# Shaping a minibinder against a putative heme iron utilization protein

The target is a putative heme iron utilization protein from Actinomycetota, and the sequence used here may be just one domain of it.

Target sequence: MSNPFTADVIAAITKHMNHDHADDTLLICRGVGGRPTATAARMLTFDGDGGDYAVTVDGTEEEIRIPWERPLRERPEVRPEIVRLYRESAAALHARA

The site is mostly helical. It offers nonpolar surface at Met17, Pro76, Pro80, Ile82, Val83, Ala90 and Ala91, alongside the rings of His16, His21, Tyr86 and His94. Its charges include Asp20, Asp24, Arg75, Arg79 and Arg87, plus Glu74 in a loop.

The binder has 84 residues and meets this site with its first and second helices.

Starting binder: PTLEEVKKALGKDYVEALAVGLALRFIADAFKELIEMVRSGKSREEVIKFARDIERNARETEREAEQNIKNMLKTLKDLKEVLN

This is the structural model for those sequences.
């Protein structure tokens, strides 16, 4: 079960999510990540089975893992799956409102 | 239909619109990555393959946006018919 993604791909995606999509990353961690009161989140890394995130809840940082819906093996699969996690998270948080 | 039913139906359309918006932003990000692939000397074959993946994702996103608009219009049309 080696990681199918290279370090360069992981770095590019995580940096991008953290610099340009921090609010979206936070929403994913609030929704499917199960931390609705999180105040900050960043994507730490990912592999073929999911992503690892650092989330801040009540001033304390914890690491959580959010699995992909199915195993991913290629870079083009990652962004569509992140959109899926976002869609599911936004729907869940909207229903609570 | 009740106001709450309308909000729920429009809320689903809104959530889908947010997801389409994220997909569009990711397409813009993929172009940044494509430029970096060229600058870093990736092979022509790698660049073309990645560009075709971007195009495929963009076409899918366009279809999702069109469907999202159709869903919103149908929701509003159905509401108008019930109120008559």
């Amino acid at each position: 079960m080696s990681n199918p993604f290279t370090a360069d791909v992981i770095a590019a995606i995580t940096k991008h999510m953290n610099h340009d999509h921090a609010d979206d990353t936070l929403l994913i961690c609030r929704g499917v990540g199960g931390r609705p009161t999180a105040t900050a989140a960043r994507m730490l890394t990912f592999d073929g089975d999911g992503g690892d995130y650092a989330v801040t809840v009540d001033g304390t940082e914890e690491e959580i893992r959010i699995p992909w819906e199915r195993p991913l093996r290629e870079r083009p699969e990652v962004r569509p799956e992140i959109v899926r996690l976002y869609r599911e998270s936004a729907a869940a948080l909207h229903a609570r409102a | 239909p009740t106001l709450e039913e309308v909000k729920k139906a429009l809320g689903k359309d809104y959530v889908e619109a947010l997801a389409v918006g994220l997909a569009l932003r990711f397409i813009a990000d993929a172009f940044k990555e494509l430029i970096e692939m060229v600058r870093s000397g990736k092979s022509r074959e790698e660049v073309i393959k990645f560009a075709r993946d971007i195009e495929r994702n963009a076409r899918e996103t366009e279809r999702e946006a069109e469907q999202n608009i159709k869903n919103m219009l149908k929701t509003l049309k159905d509401l108008k018919e019930v109120l008559n």

Every structure and outcome here comes from computation, with no affinity measured. Each candidate makes one or more swaps in the template, the best binder so far, and is judged against it.

## Candidate 1: position 26

The predicted effect of phenylalanine 26 to tyrosine on binding is a large reduction. In the template, this first-helix ring nestles among the target's Met17, His21, Arg79, Ile82 and Val83. With tyrosine, the complex cannot be modelled reliably. The added hydroxyl may be crowded, or shielded from water without a hydrogen-bonding partner.

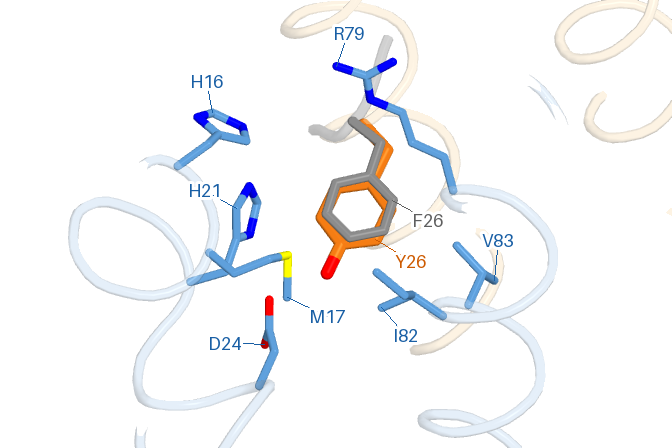
Phenylalanine 26 (old side chain, gray) to tyrosine (new, orange), with target residues in blue, including Met17, His21, Ile82 and Val83. Only one of the repeated predictions is pictured each time, with dashes for its possible hydrogen bonds; the text counts only contacts that most of the models share.

## Candidate 2: position 33

Against the target, the glutamate 33 to leucine variant is predicted to perform worse than the template. The first-helix glutamate lies against the target's Arg75 and forms a salt bridge with it. Leucine cannot supply that opposite charge, a plausible cause, although the variant's placement is too uncertain to inspect.

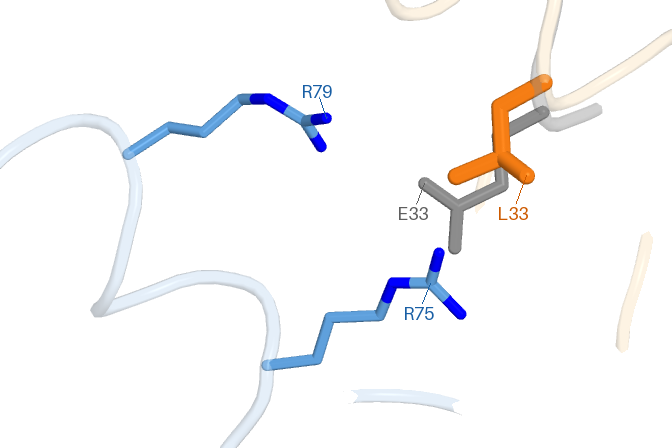
Glutamate 33 to leucine, with target Arg75 and Arg79.

## Candidate 3: position 18

Leucine 18 to valine is predicted to reduce affinity. From the first helix, leucine rests against the target's Tyr86, and no dependable arrangement emerges for its replacement. Valine is shorter and less favorable in helices, so either reach or helix stability could suffer.

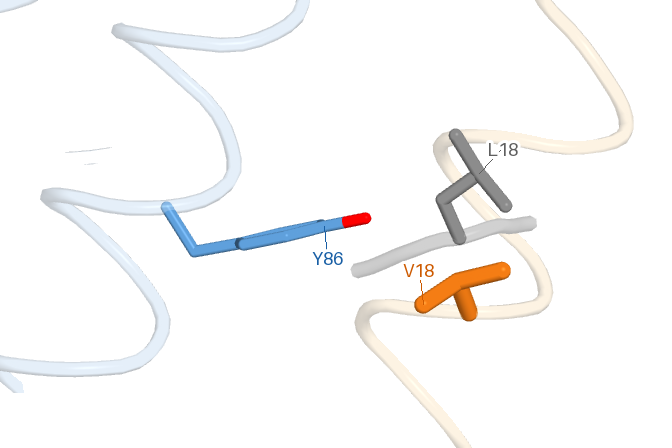
Leucine 18 to valine, with target Tyr86.

## Candidate 4: position 25

The computed verdict on arginine 25 to lysine is essentially unchanged binding. The first-helix arginine forms a salt bridge with the target's Asp24, whereas lysine leans against the target's His21. Either the new contact compensates or the bridge contributes little. The template keeps arginine.

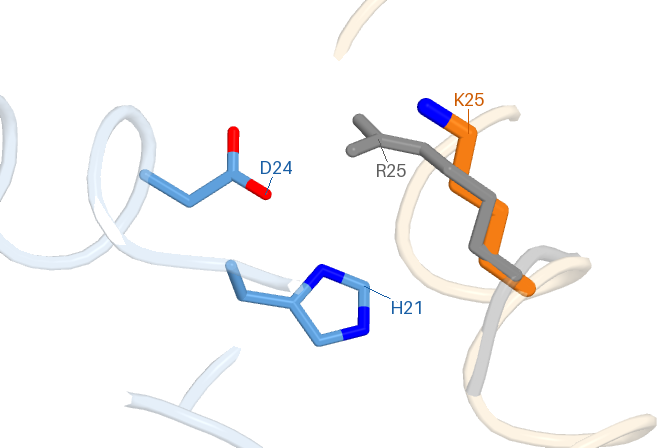
Arginine 25 to lysine, with target His21 and Asp24.

## Candidate 5: position 30

Alanine 30 to glutamate yields a binder expected to grip about as firmly as the template. Both side chains only graze the target's Arg79 from the first helix. No salt bridge forms, a reminder that nearby opposite charges need suitable geometry to pair. Alanine stays.

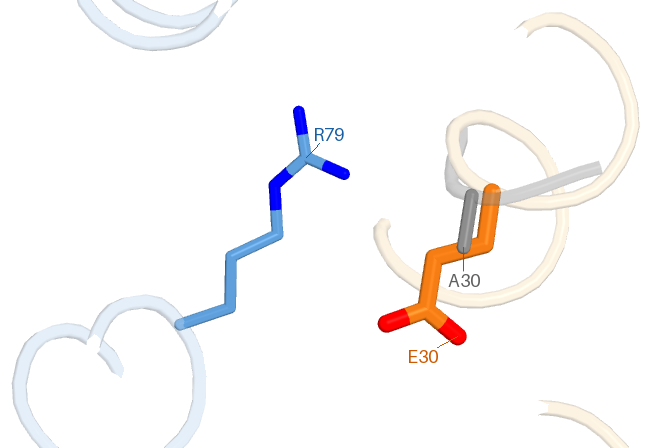
Alanine 30 to glutamate, with target Arg79.

## Candidate 6: position 19

The modelled outcome of alanine 19 to methionine is a large loss of binding. Alanine's methyl group, on the first helix, sits against the target's Arg87. The variant has no trustworthy docked structure, but a long side chain may simply not fit where the partners approach so closely.

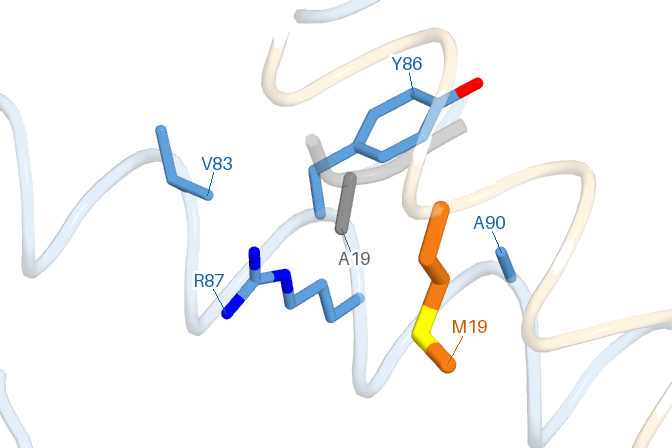
Alanine 19 to methionine, with target Val83, Tyr86, Arg87 and Ala90.

## Candidate 7: position 57

The predicted effect of asparagine 57 to phenylalanine on binding is an improvement. Asparagine, on the second helix, only brushes the target's Pro76 and Pro80. Phenylalanine settles against Pro80, and binder Glu33 gains contact with the target's Ala12. Aromatic faces pair well with proline rings, which probably helps here. This candidate becomes the template.

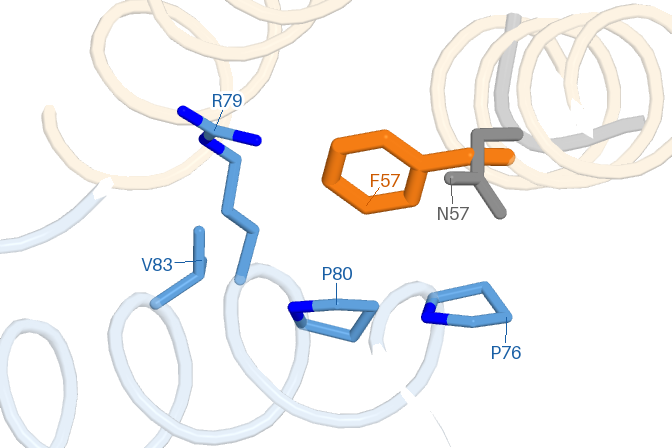
Asparagine 57 to phenylalanine, with target Pro76, Arg79, Pro80 and Val83.

## Candidate 8: position 11

The glycine 11 to valine variant is predicted to perform better against the target than the template. Either residue only skims the target's His94, but binder Tyr14, nearby on the first helix, now rests against that histidine. The benefit may be indirect, with replacement of flexible glycine steadying the helix. Val11 joins Phe57 in the template.

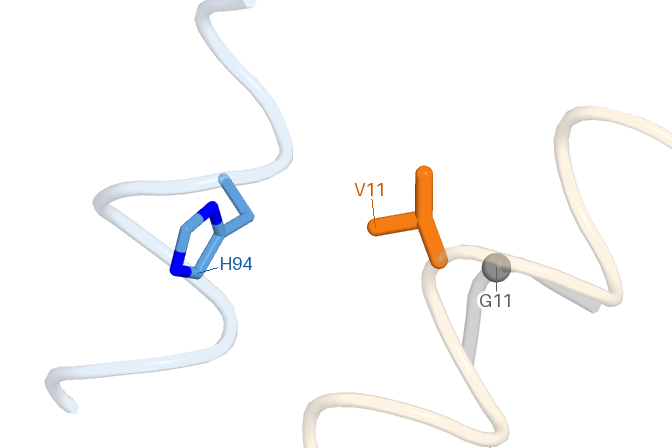
Glycine 11 to valine, with target His94.

## Candidate 9: position 26

Phenylalanine 26 to tyrosine, now in the updated template, is predicted to reduce affinity sharply. Phenylalanine still occupies the target's pocket around Met17, Ile82 and Val83, and tyrosine again leaves the complex unresolved. The gains elsewhere apparently cannot offset a hydroxyl here.

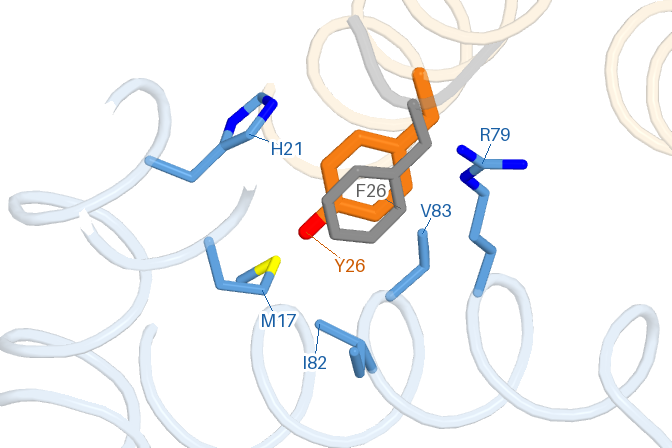
Phenylalanine 26 to tyrosine, with target Met17, His21, Arg79, Ile82 and Val83.

## Candidate 10: position 15

The computed verdict on valine 15 to phenylalanine is greatly reduced binding. The first-helix valine fits against the target's Ala90, Ala91 and His94, and phenylalanine gives up Ala91. Binder Ala23 gains contact with target Val83, but binder Tyr14, Lys32 and Phe50 lose their respective target partners, His94, Asp20 and Arg75. Such scattered changes suggest that the bulky ring shifts the whole binder.

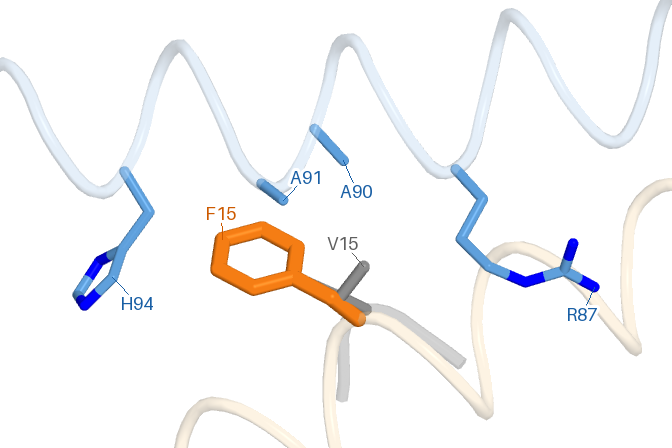
Valine 15 to phenylalanine, with target Arg87, Ala90, Ala91 and His94.

## Candidate 11: position 26

Phenylalanine 26 to leucine yields a binder expected to grip about as firmly as the template. Leucine retains the target's His21, Arg79 and Ile82 but lets go of Met17 and Val83. Meanwhile, binder Ala23 meets target Val83 and binder Phe57 meets target Arg79, perhaps compensating. The pocket seems to need nonpolar filling more than an aromatic ring. Phe26 stays.

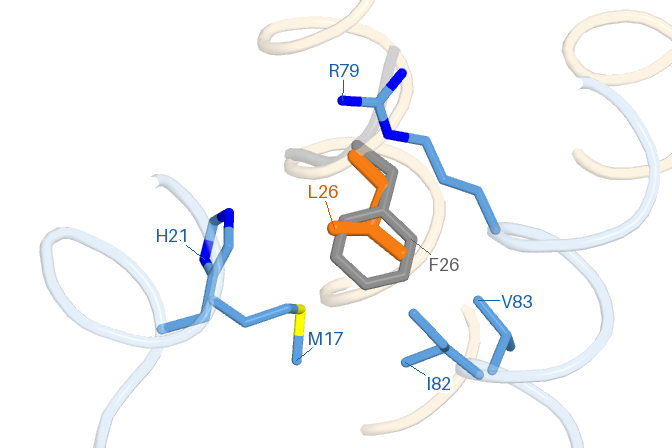
Phenylalanine 26 to leucine, with target Met17, His21, Arg79, Ile82 and Val83.

## Candidate 12: positions 19, 29 and 62

The modelled outcome of alanine 19 to valine, aspartate 29 to glutamate and glutamate 62 to arginine together is a loss of binding. On the first helix, Val19 adds the target's Tyr86 to its Arg87 contact. Glu29 keeps the hydrogen bond to target His21 and remains near the like-charged Asp20, but loses His16. Position 62, on the second helix, makes no lasting target contact either way.

Binder Phe57 gains target Arg79, while the binder's Lys32 and Phe50 part from the target's Asp20 and Arg75. No single swap can be blamed, and none is kept.

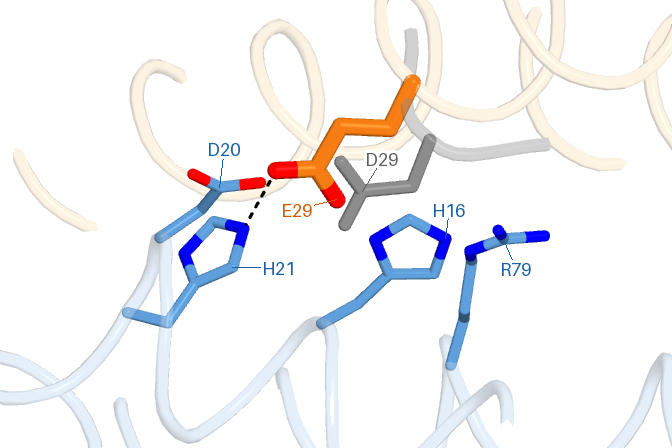
Aspartate 29 to glutamate, with target His16, Asp20, His21 and Arg79.

## Candidate 13: position 57

The predicted effect of phenylalanine 57 to methionine on binding is a reduction. The ring's contact with target Pro80 disappears, and methionine finds no stable replacement. The binder also loses salt bridges from Lys32 to target Asp20 and from Glu33 to target Arg79, along with Phe50's contact with target Arg75. Being nonpolar seems insufficient here, and a flat, rigid face may matter.

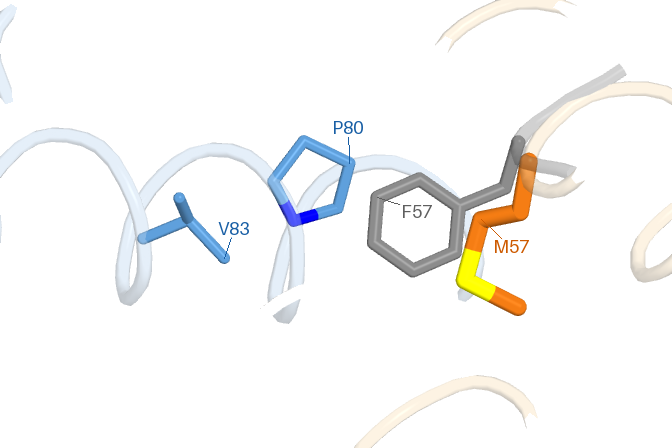
Phenylalanine 57 to methionine, with target Pro80 and Val83.

## Candidate 14: positions 26, 32 and 53

The variant combining phenylalanine 26 to tryptophan, lysine 32 to arginine and aspartate 53 to tyrosine is predicted to perform far worse than the template. Beforehand, Phe26 fills its pocket, first-helix Lys32 pairs with target Asp20, and second-helix Asp53 lies against target Pro76. Afterward, the binder cannot be placed with confidence. Tryptophan may overfill the pocket, but the other swaps could also be responsible.

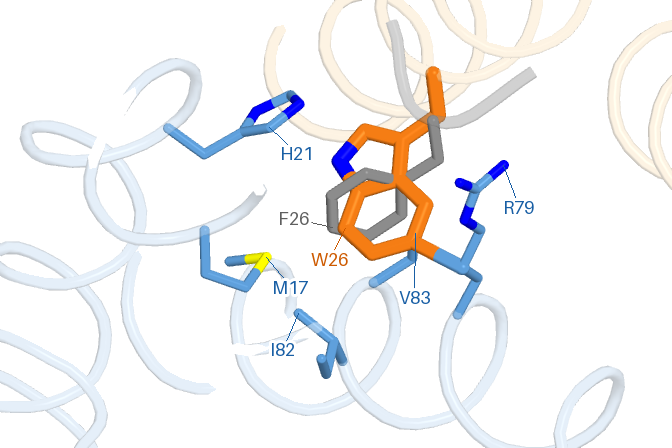
Phenylalanine 26 to tryptophan, with target Met17, His21, Arg79, Ile82 and Val83.

## Candidate 15: positions 11, 14 and 57

Together, valine 11 to arginine, tyrosine 14 to lysine and phenylalanine 57 to lysine are predicted to reduce affinity greatly. Their contacts look much as before: Arg11 grazes the target's His94, Lys14 lies against it, and Lys57 meets target Pro80. Binder Val15 gains target Arg87, while binder Phe50 loses target Arg75. These changes hardly explain so large a drop. Flexible, positive side chains may be poor substitutes for nonpolar surface at an arginine-rich site, though their separate effects are unknown.

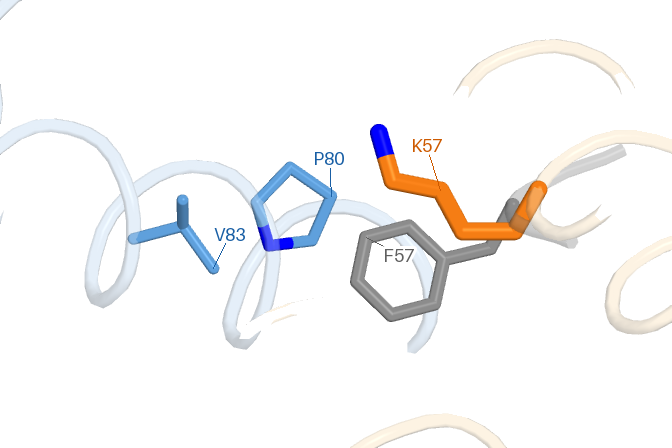
Phenylalanine 57 to lysine, with target Pro80 and Val83.

## Candidate 16: positions 25, 26 and 49

The computed verdict on arginine 25 to tyrosine, phenylalanine 26 to histidine and lysine 49 to valine is greatly reduced binding. In the template, Arg25 pairs with target Asp24, Phe26 fills the pocket, and second-helix Lys49 just reaches target Glu74. The variant gives no credible model of the complex. A polar histidine in that pocket is a reasonable suspect, given tyrosine's results, but it is not tested alone.

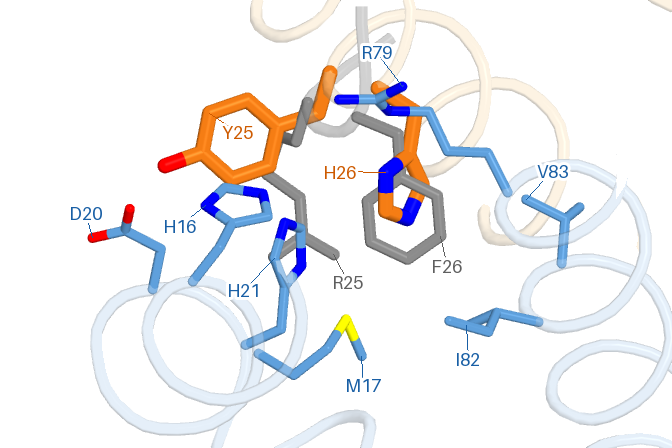
Phenylalanine 26 to histidine and arginine 25 to tyrosine, with target residues including Met17, His21, Ile82 and Val83.

## Candidate 17: positions 19, 21 and 73

Combining alanine 19 to valine, glycine 21 to arginine and leucine 73 to isoleucine yields a binder expected to grip more firmly than the template. Val19 again touches both Tyr86 and Arg87 of the target. Arg21, also on the first helix, brushes target Tyr86 where glycine had no regular partner. Position 73, on the second helix, stays out of steady contact.

A modest enlargement at 19 and a firmer helix at 21 could both help, but the credit cannot be divided, especially as Val19 also appears in the unfavorable candidate 12. All three swaps enter the template.

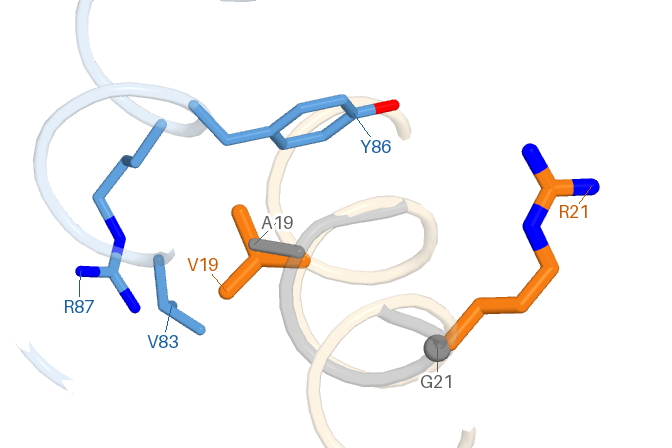
Alanine 19 to valine and glycine 21 to arginine, with target Val83, Tyr86 and Arg87.

## Candidate 18: position 49

The modelled outcome of lysine 49 to serine is no real change in binding. In this template, the second-helix lysine forms a salt bridge with the target's Glu74, which serine cannot reach. Water may compete well for these charges beside a loop, leaving the bridge worth little. Lysine stays.

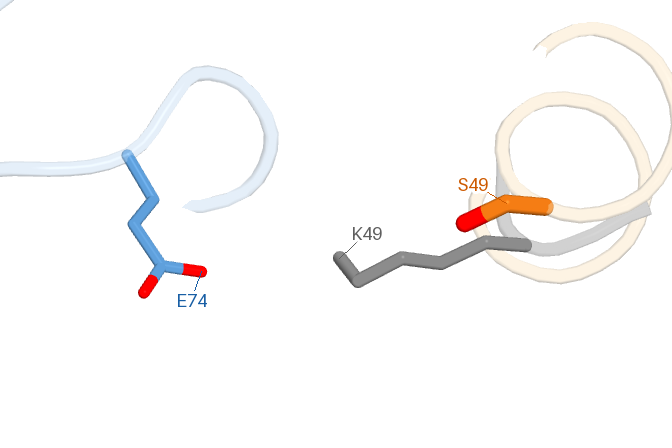
Lysine 49 to serine, with target Glu74.

## Candidate 19: position 15

The predicted effect of valine 15 to alanine on binding is a large reduction. Alanine keeps contact with the target's Ala90 but loses Ala91 and His94. Since the larger phenylalanine also fares badly, this spot appears to require a close match in size.

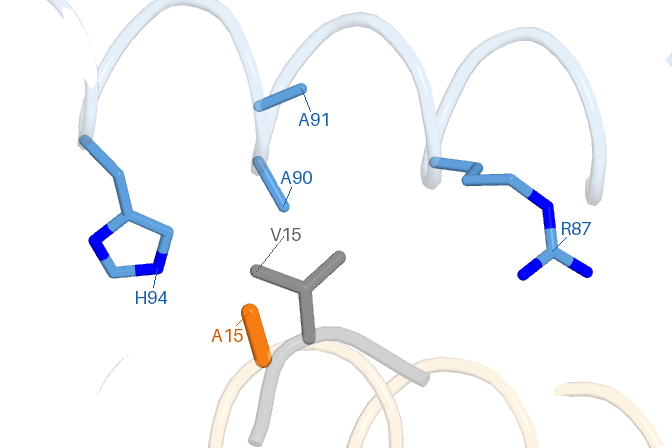
Valine 15 to alanine, with target Arg87, Ala90, Ala91 and His94.

## The resulting design

Candidate 17 is the best overall. It is predicted to bind far better than the starting design, with a confidently modelled interface. Its swaps are glycine 11 to valine, alanine 19 to valine, glycine 21 to arginine, asparagine 57 to phenylalanine and leucine 73 to isoleucine.

Final binder: PTLEEVKKALVKDYVEALVVRLALRFIADAFKELIEMVRSGKSREEVIKFARDIERFARETEREAEQNIKNMIKTLKDLKEVLN

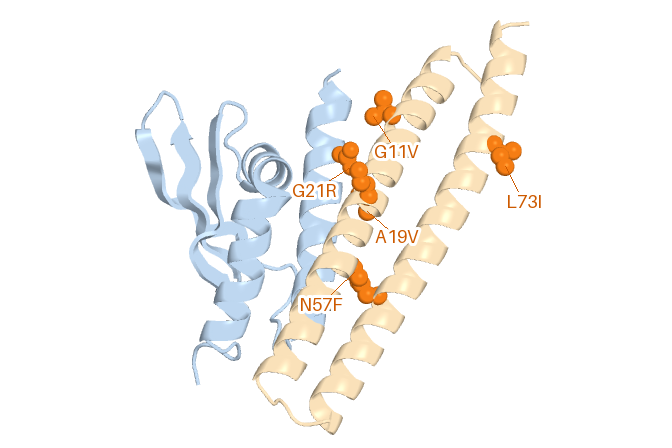
The whole final complex, with the target in pale blue, the binder in pale orange and side chains that differ from the start as orange spheres.

## What this target wants from a binder

The predictions favor a closely fitted nonpolar stripe along the binder's first helix. It has valine at 15 against the target's Ala90, Ala91 and His94, leucine at 18 against Tyr86, alanine or valine at 19 against Arg87, and phenylalanine or leucine at 26 in the pocket by Ile82. Binder Leu22 adds contact with target Val83 and Tyr86 but is never varied. Valine is favored over glycine at binder position 11, and on the second helix, phenylalanine at 57 suits the target's Pro80.

Among the binder's charges, the predictions favor keeping Glu33 opposite the target's Arg75 and Arg79. The salt bridges from binder positions 25 and 49 each appear dispensable, while those from binder Glu16 and Glu64 to target Arg87 are untested.

The predictions argue against shrinking 15 or 18, putting a bulky ring at 15 or a long chain at 19, adding a hydroxyl at 26, and trading the ring at 57 for a flexible chain.